# Side-chain replacements in a nanobody against a putative bacterial acetyltransferase

The nanobody covers one face of a helix on its target, a putative bacterial acetyltransferase, together with adjoining strand and loop residues. This surface mixes charged side chains with small alanines and aromatic rings. All structures and binding outcomes described here are computed, not measured.

Target sequence: MDIRDATAADIDGILAIYNDAVAHTTAIWNETLVDRDNRLAWLTARTEAGYPVLVAVDSAGAVLGYASFGDWRAFDGYRHTVEHSVYVRADARGGGIGRALMEALIARARALGKHVMVAGIDAENAASLKLHAALGFKAVGHLPEVGVKFGRWLDLAFLQLILDPPGTPAR

Starting nanobody: QVQLVESGGGLVQPGGSLRLSCAASRSISDFYSMGWYRQAPGKERESVASHRRGGRTFYADSVKGRFTISRDNAKNTVYLQMNSLKPEDTAVYYCTTFDRHGEPLSWGQGTQVTVSS

Modelled complex:
Amino acid sequence: MDIRDATAADIDGILAIYNDAVAHTTAIWNETLVDRDNRLAWLTARTEAGYPVLVAVDSAGAVLGYASFGDWRAFDGYRHTVEHSVYVRADARGGGIGRALMEALIARARALGKHVMVAGIDAENAASLKLHAALGFKAVGHLPEVGVKFGRWLDLAFLQLILDPPGTPAR
Amino acid sequence: QVQLVESGGGLVQPGGSLRLSCAASRSISDFYSMGWYRQAPGKERESVASHRRGGRTFYADSVKGRFTISRDNAKNTVYLQMNSLKPEDTAVYYCTTFDRHGEPLSWGQGTQVTVSS
Repeated sequence: MDIRDATAADIDGILAIYNDAVAHTTAIWNETLVDRDNRLAWLTARTEAGYPVLVAVDSAGAVLGYASFGDWRAFDGYRHTVEHSVYVRADARGGGIGRALMEALIARARALGKHVMVAGIDAENAASLKLHAALGFKAVGHLPEVGVKFGRWLDLAFLQLILDPPGTPAR
Repeated sequence: QVQLVESGGGLVQPGGSLRLSCAASRSISDFYSMGWYRQAPGKERESVASHRRGGRTFYADSVKGRFTISRDNAKNTVYLQMNSLKPEDTAVYYCTTFDRHGEPLSWGQGTQVTVSS
């Protein structure tokens, strides 16, 4: 298993993981499947913004998972904070791929000089919550019933990692 | 949902110019970024130019120095000025918008640009 920056050649693998999450999980609070052009545009927009999209690949080059981050919020005062997501192919979960992707992604956030990483996670997603806790993320908020999928209300948990020691913000 | 309508395509000789427009059904200041993509027959859709909130722009290497993206918030319109056109610029050109996560929110129907003698 190798972790690297995604290229356009990885889009079919990313698309499959994304659409499976849309169709079958609460990892993505949207029920509309997307096409290849959609994910290619997403990859391009992330990389044009200077943000990584990381893939975990097997020895045959098949995409087992991916992770990325983007801006937390639009106003310039949030420029040191990113929001991330991590996805592992359904049949590849439980083998440490999510942890490996997150460790690499955290290193990239530090290399970009980011101060905070935030994740919004379904409060019932025990596996993701445990993974983030093991990486040092702290639960910092709980928003009941802010989402809906599959005909039921969903609670959002916010988790936060402060990447650098306390200090005065860089400009 | 936002609707995007591209216009300004056509047939032009090599070395010529065209200006594409992308009119949005609501304020373009609501979008994190807007971009132009193109697709030639038998090829994948590729990014041509994008304009991000805060004025940052991106251009594909194949169009740098020839194409200019701009926006007019009052008209809810993004433009692509295409100069020194080449036959390899022949494609359907699409406009799209993105949220802060890089998620495409909408695509236009496309406008054909043909560069031919």

Numbering runs sequentially along each chain and follows no antibody scheme. The target's helix spans roughly Arg36 to Ala49, with Asp71 to Ala74 and Glu83 nearby. Each variant is built on and compared with the reference, the best design so far, which is initially the starting nanobody.

## 1. Tyr32Arg and Glu103Phe

The variant with Tyr32Arg in CDR1 and Glu103Phe in CDR3 is far inferior by the score and yields no reliable complex. In the reference, Tyr32 hydrogen-bonds to target Asp71, while Glu103 pairs with target Arg39 and rests against Trp42. Phenylalanine cannot form that salt bridge, which may contribute.

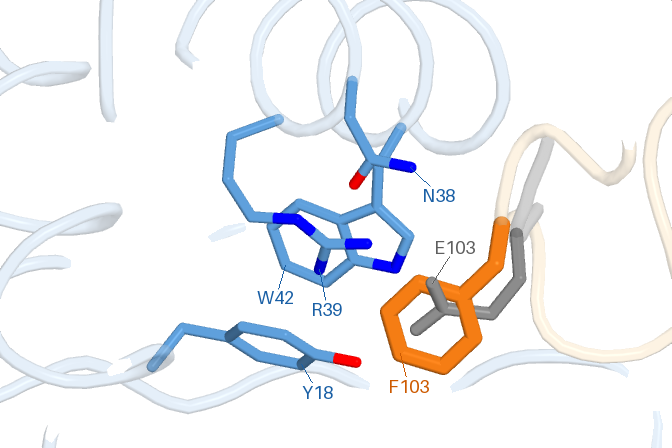
Glu103Phe, overlaid on the reference pose, is shown with the old side chain gray, the new one orange and target Tyr18, Asn38, Arg39 and Trp42 blue. In every panel, a dashed line is a polar contact in that particular model; the discussion ignores those that don't recur across predictions.

## 2. Arg100Trp and Glu103Ser

Together, Arg100Trp and Glu103Ser in CDR3 are predicted to bind much more weakly, with no dependable placement on the target. Arg100 normally hydrogen-bonds to the target's Trp72 backbone and pairs with Glu83. Two salt bridges are thus removed at once, including again that of Glu103.

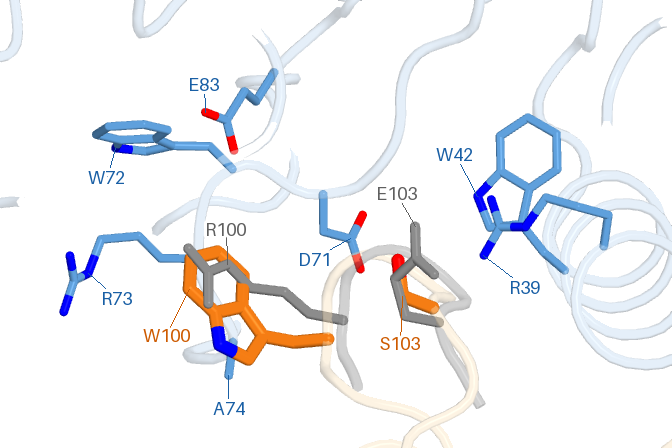
Arg100Trp and Glu103Ser appear with target Arg39, Trp42, Trp72 and Glu83.

## 3. His101Tyr and Pro104Gln

His101Tyr with Pro104Gln, both in CDR3, comes out far behind in the prediction, and the binding mode is unresolved. The reference's His101 hydrogen-bonds to target Glu83 and, through its backbone, to Trp42 and Arg46. Pro104 lies against target Asn38 and Ala41. A larger ring or the loss of proline's rigidity could disturb the loop.

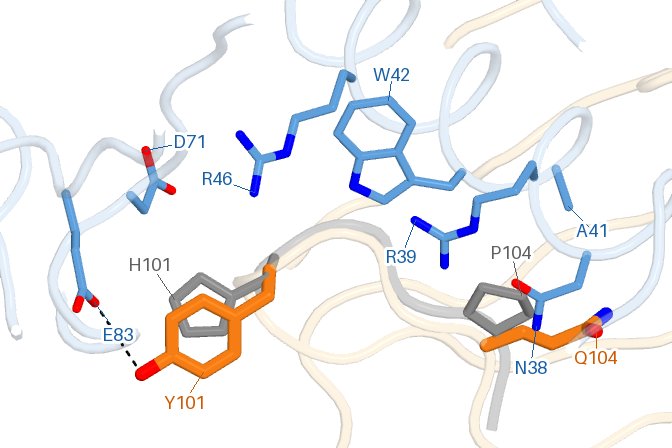
His101Tyr and Pro104Gln are shown near target Asn38, Ala41, Trp42, Arg46 and Glu83.

## 4. Arg100Ile and Gly102Leu

The CDR3 pair Arg100Ile and Gly102Leu is expected to enhance affinity. Ile100 trades arginine's polar bonds for packing against target Asp71, Arg73 and Ala74. Where glycine only grazed the helix, Leu102 sits against target Ala45 and Arg46. Added nonpolar contact plausibly outweighs the losses, which include the binder's His101 giving up its bond to Trp42 and its packing on Glu83. Both replacements enter the reference.

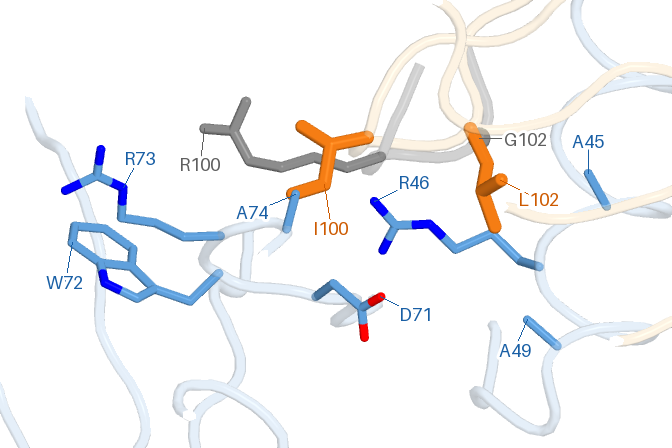
Arg100Ile and Gly102Leu are drawn with target Ala45, Arg46, Asp71, Arg73 and Ala74.

## 5. Phe58Leu and Leu102Arg

Combining Phe58Leu in CDR2 with Leu102Arg is expected to reduce affinity greatly. Leu58 scarcely reaches target Glu48, which the phenylalanine ring covered. Arg102 keeps leucine's contacts and adds a salt bridge to target Asp71, and the binder's His101 regains its bond to Trp42. These gains may be outweighed by the lost ring or by placing a positive charge beside target Arg46.

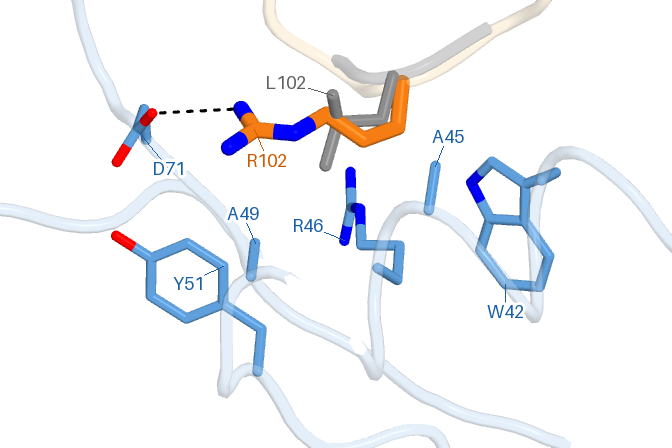
Leu102Arg is shown among target Ala45, Arg46, Tyr51 and Asp71.

## 6. Pro104Phe

Pro104Phe alone is far inferior by the score, leaving no trustworthy bound structure. The reference's proline lies against target Asn38. A bulky ring may not fit so close to the helix, or CDR3 may depend on proline's constrained backbone.

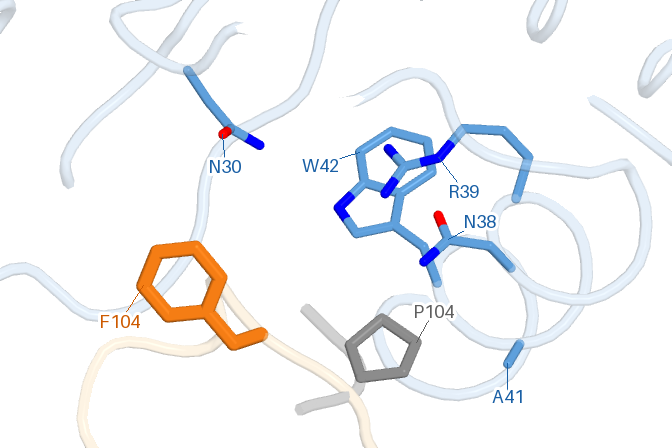
Pro104Phe is overlaid on the reference pose near target Asn38, Arg39, Ala41 and Trp42.

## 7. Tyr32Asn and Ile100Asp

With Tyr32Asn and Ile100Asp, predicted affinity is essentially unchanged. Asn32 preserves the hydrogen bond to target Asp71 and adds contact with Ala74, whereas Asp100 retains only Ala74 of isoleucine's partners. The binder's His101 gains hydrogen bonds to the Asp71 backbone and Glu83, and Leu102 reaches target Tyr51, perhaps compensating. The reference stands.

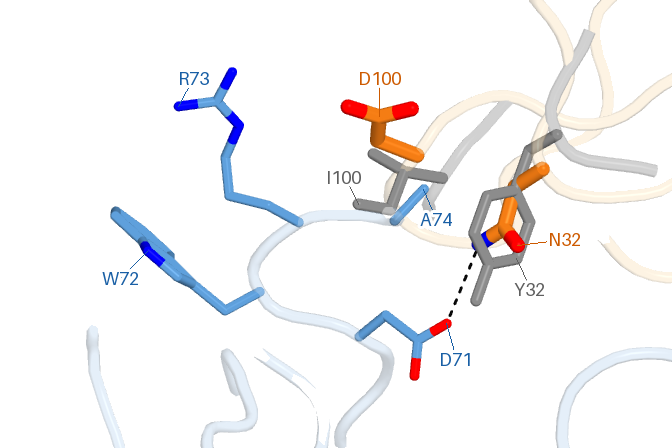
Tyr32Asn and Ile100Asp appear beside target Asp71, Trp72, Arg73 and Ala74.

## 8. Ser50Arg and Phe98Leu

Ser50Arg in CDR2 with Phe98Leu in CDR3 is predicted to bind more weakly. Serine hardly met target Glu48; arginine pairs with it and both packs against Ala45 and bonds to its backbone. Leu98, however, largely loses phenylalanine's contact with target Ala41 and Ala45. Despite further gains at binder Tyr32, Tyr37 and His101, uncovering these alanines may be the greater cost.

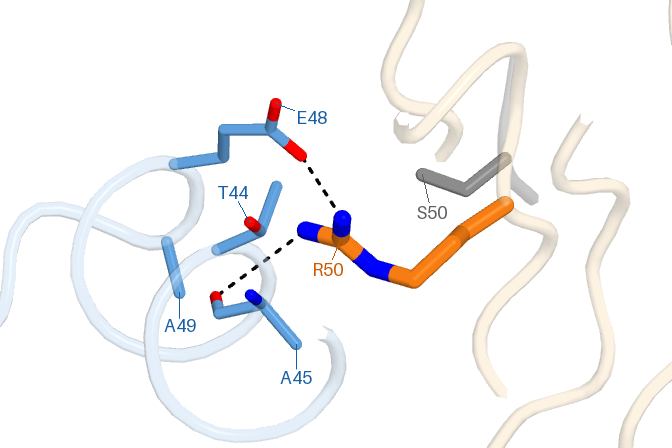
Ser50Arg is drawn with target Thr44, Ala45, Glu48 and Ala49.

## 9. Arg53Lys and His101Asn

Arg53Lys in CDR2 with His101Asn comes out about level in the prediction. Lys53 packs against target Ala74 and bonds to its backbone, where arginine made only glancing contact. Asn101 keeps the bond to target Arg46, which uses the binder's main chain and so need not require histidine. Neither replacement is retained.

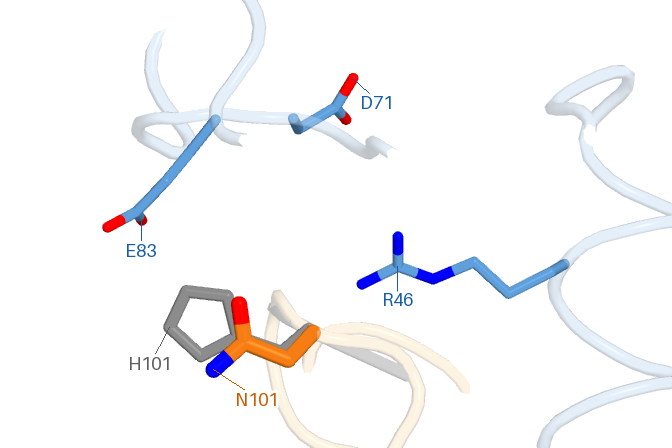
His101Asn is shown with target Arg46, Asp71 and Glu83.

## 10. Phe98Glu and Leu102Arg

Phe98Glu plus Leu102Arg is predicted to bind far more weakly, and no convincing complex emerges. Both replacements put charges where nonpolar side chains covered the target's helix around Ala45. Alanine offers a charge no partner, so burial there is probably costly.

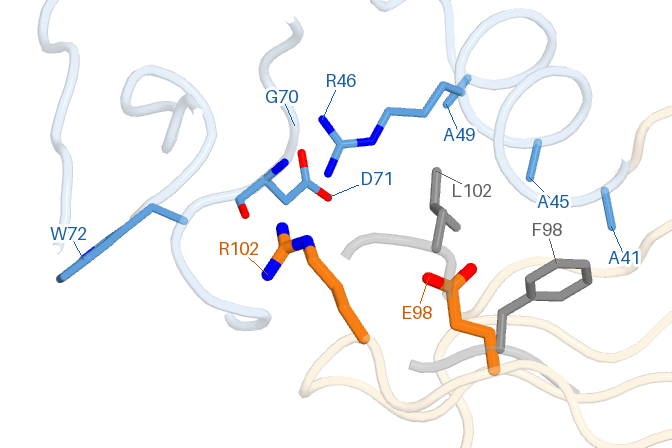
Phe98Glu and Leu102Arg are overlaid on the reference pose near target Ala41, Ala45, Arg46 and Asp71.

## 11. Phe58Tyr

Phe58Tyr is roughly equivalent by the score. Either ring packs against target Glu48, and the added hydroxyl makes no new bond. The reference keeps phenylalanine.

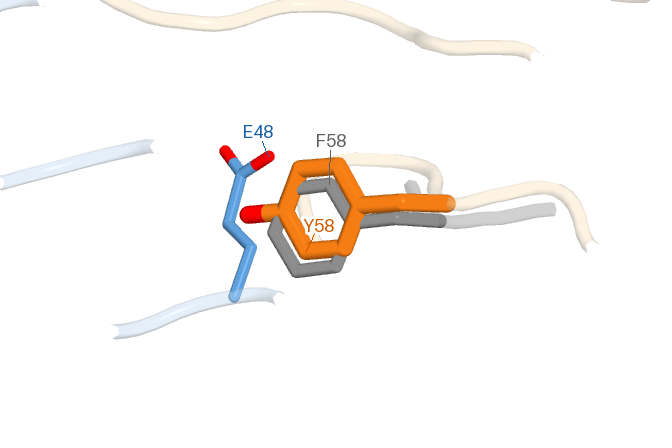
Phe58Tyr appears beside target Glu48.

## 12. Tyr32Arg and Arg52Tyr

Tyr32Arg with Arg52Tyr in CDR2 is predicted to bind more tightly. Arg32 turns the hydrogen bond with target Asp71 into a salt bridge. Arg52 only brushed target Ala49 in the reference, whereas Tyr52 packs against Glu48 and hydrogen-bonds to it and to the Ala45 backbone. The binder's Pro104 also regains contact with Ala41.

Both replacements are carried forward, their shares unresolved. Arginine's acceptance here points to Glu103Phe as the likelier problem in variant 1, although the backgrounds differ.

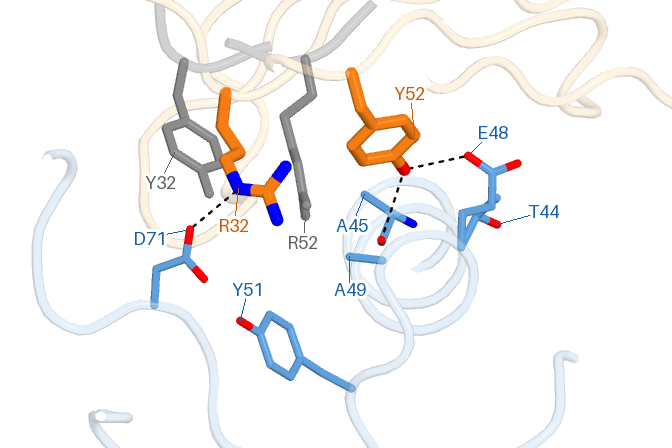
Tyr32Arg and Arg52Tyr are shown with target Ala45, Glu48, Ala49 and Asp71.

## 13. Ser33Ala

Ser33Ala in CDR1 is superior by the score and joins the reference. Neither side chain touches the target consistently, so direct contacts do not explain the result. The binder's Tyr52 gains packing against target Ala49, suggesting an indirect effect.

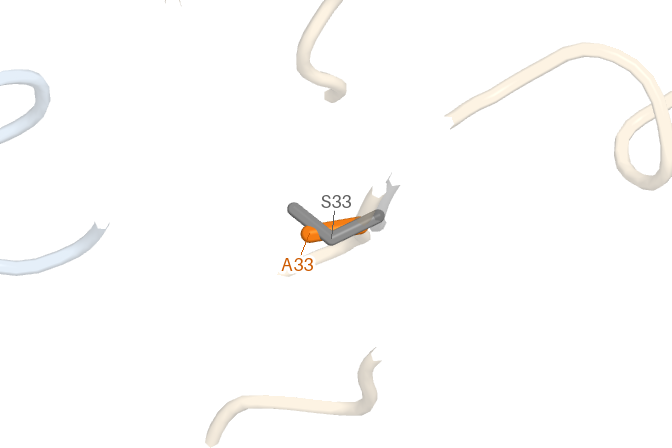
Ser33Ala is shown with no target residue near enough to draw.

## 14. Tyr52Arg and Leu102Gly

Tyr52Arg and Leu102Gly together are expected to reduce affinity sharply, with no reliable docking. They remove two side chains that cover the target's helix between Ala45 and Ala49. Both restore starting residues, so their effect appears to depend on the surrounding sequence.

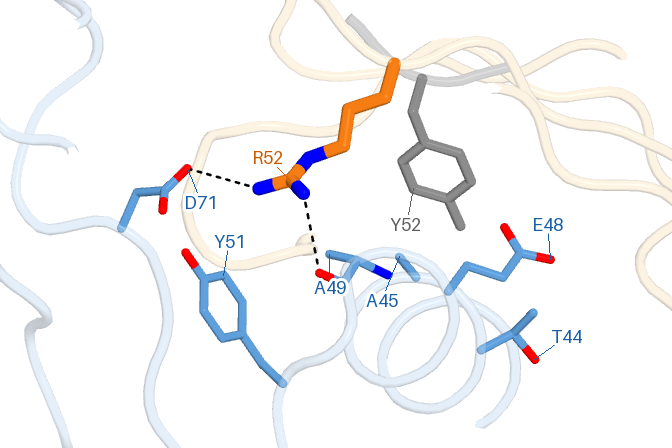
Tyr52Arg is drawn with target Ala45, Glu48, Ala49 and Asp71.

## 15. His101Gly and Leu102Asn

His101Gly with Leu102Asn falls far behind in the prediction, and its placement is uncertain. Glycine could in principle keep the backbone bond to target Arg46 but may loosen CDR3. Polar asparagine is probably a poor substitute for leucine against target Ala45 and Arg46.

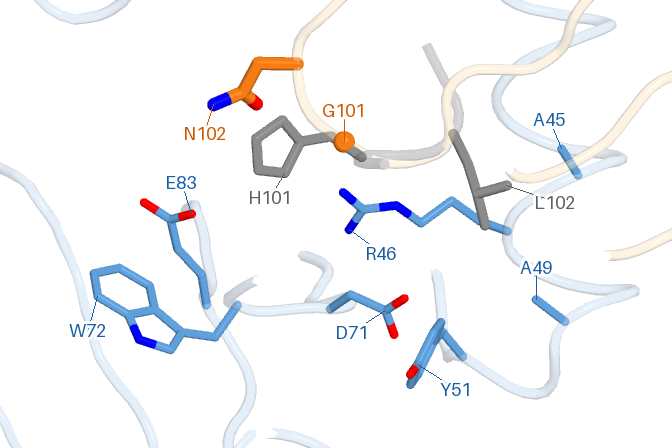
His101Gly and Leu102Asn are overlaid on the reference pose near target Ala45, Arg46, Asp71 and Glu83.

## What the predictions favor for this target

The best design is variant 13, carrying Tyr32Arg, Ser33Ala, Arg52Tyr, Arg100Ile and Gly102Leu. It is far superior to the start by the score, and its interface is modelled with confidence.

Final nanobody: QVQLVESGGGLVQPGGSLRLSCAASRSISDFRAMGWYRQAPGKERESVASHYRGGRTFYADSVKGRFTISRDNAKNTVYLQMNSLKPEDTAVYYCTTFDIHLEPLSWGQGTQVTVSS

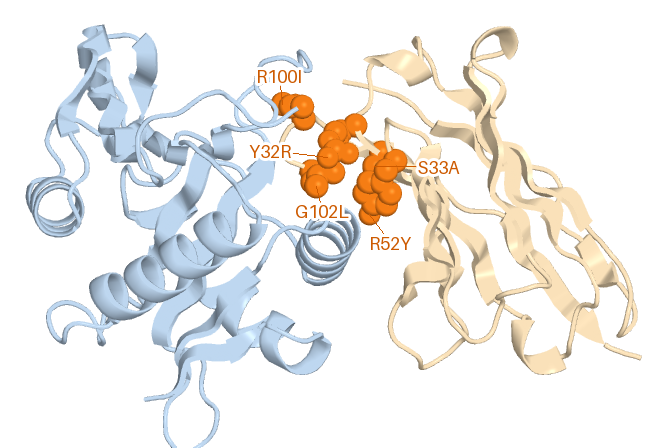
The final complex shows the target in pale blue, the binder in pale orange and side chains differing from the start as orange spheres.

The predictions favor nonpolar and aromatic cover over the target's helix: binder Phe98 on Ala41 and Ala45, Leu102 on Ala45 and Arg46, Tyr52 across Ala45, Glu48 and Ala49, and phenylalanine or tyrosine at 58 on Glu48. Proline is preferred at binder position 104 and alanine at 33.

Complementary charges surround this core, pairing binder Arg32 with target Asp71, Glu103 with Arg39, and framework Glu44 and Arg45, both untested, with Arg36 and Asp37. Binder Ile100 packs against the target's loop, although aspartate is tolerated there alongside Asn32. At 101, histidine or asparagine maintains the backbone bond to target Arg46.

The predictions disfavor a bulky ring at 104 and, less certainly because these replacements came in pairs, charged or polar residues at 102, loss of the ring at 58 or 98, glycine or tyrosine at 101, and removal of Glu103. An extra salt bridge does not by itself ensure tighter predicted binding.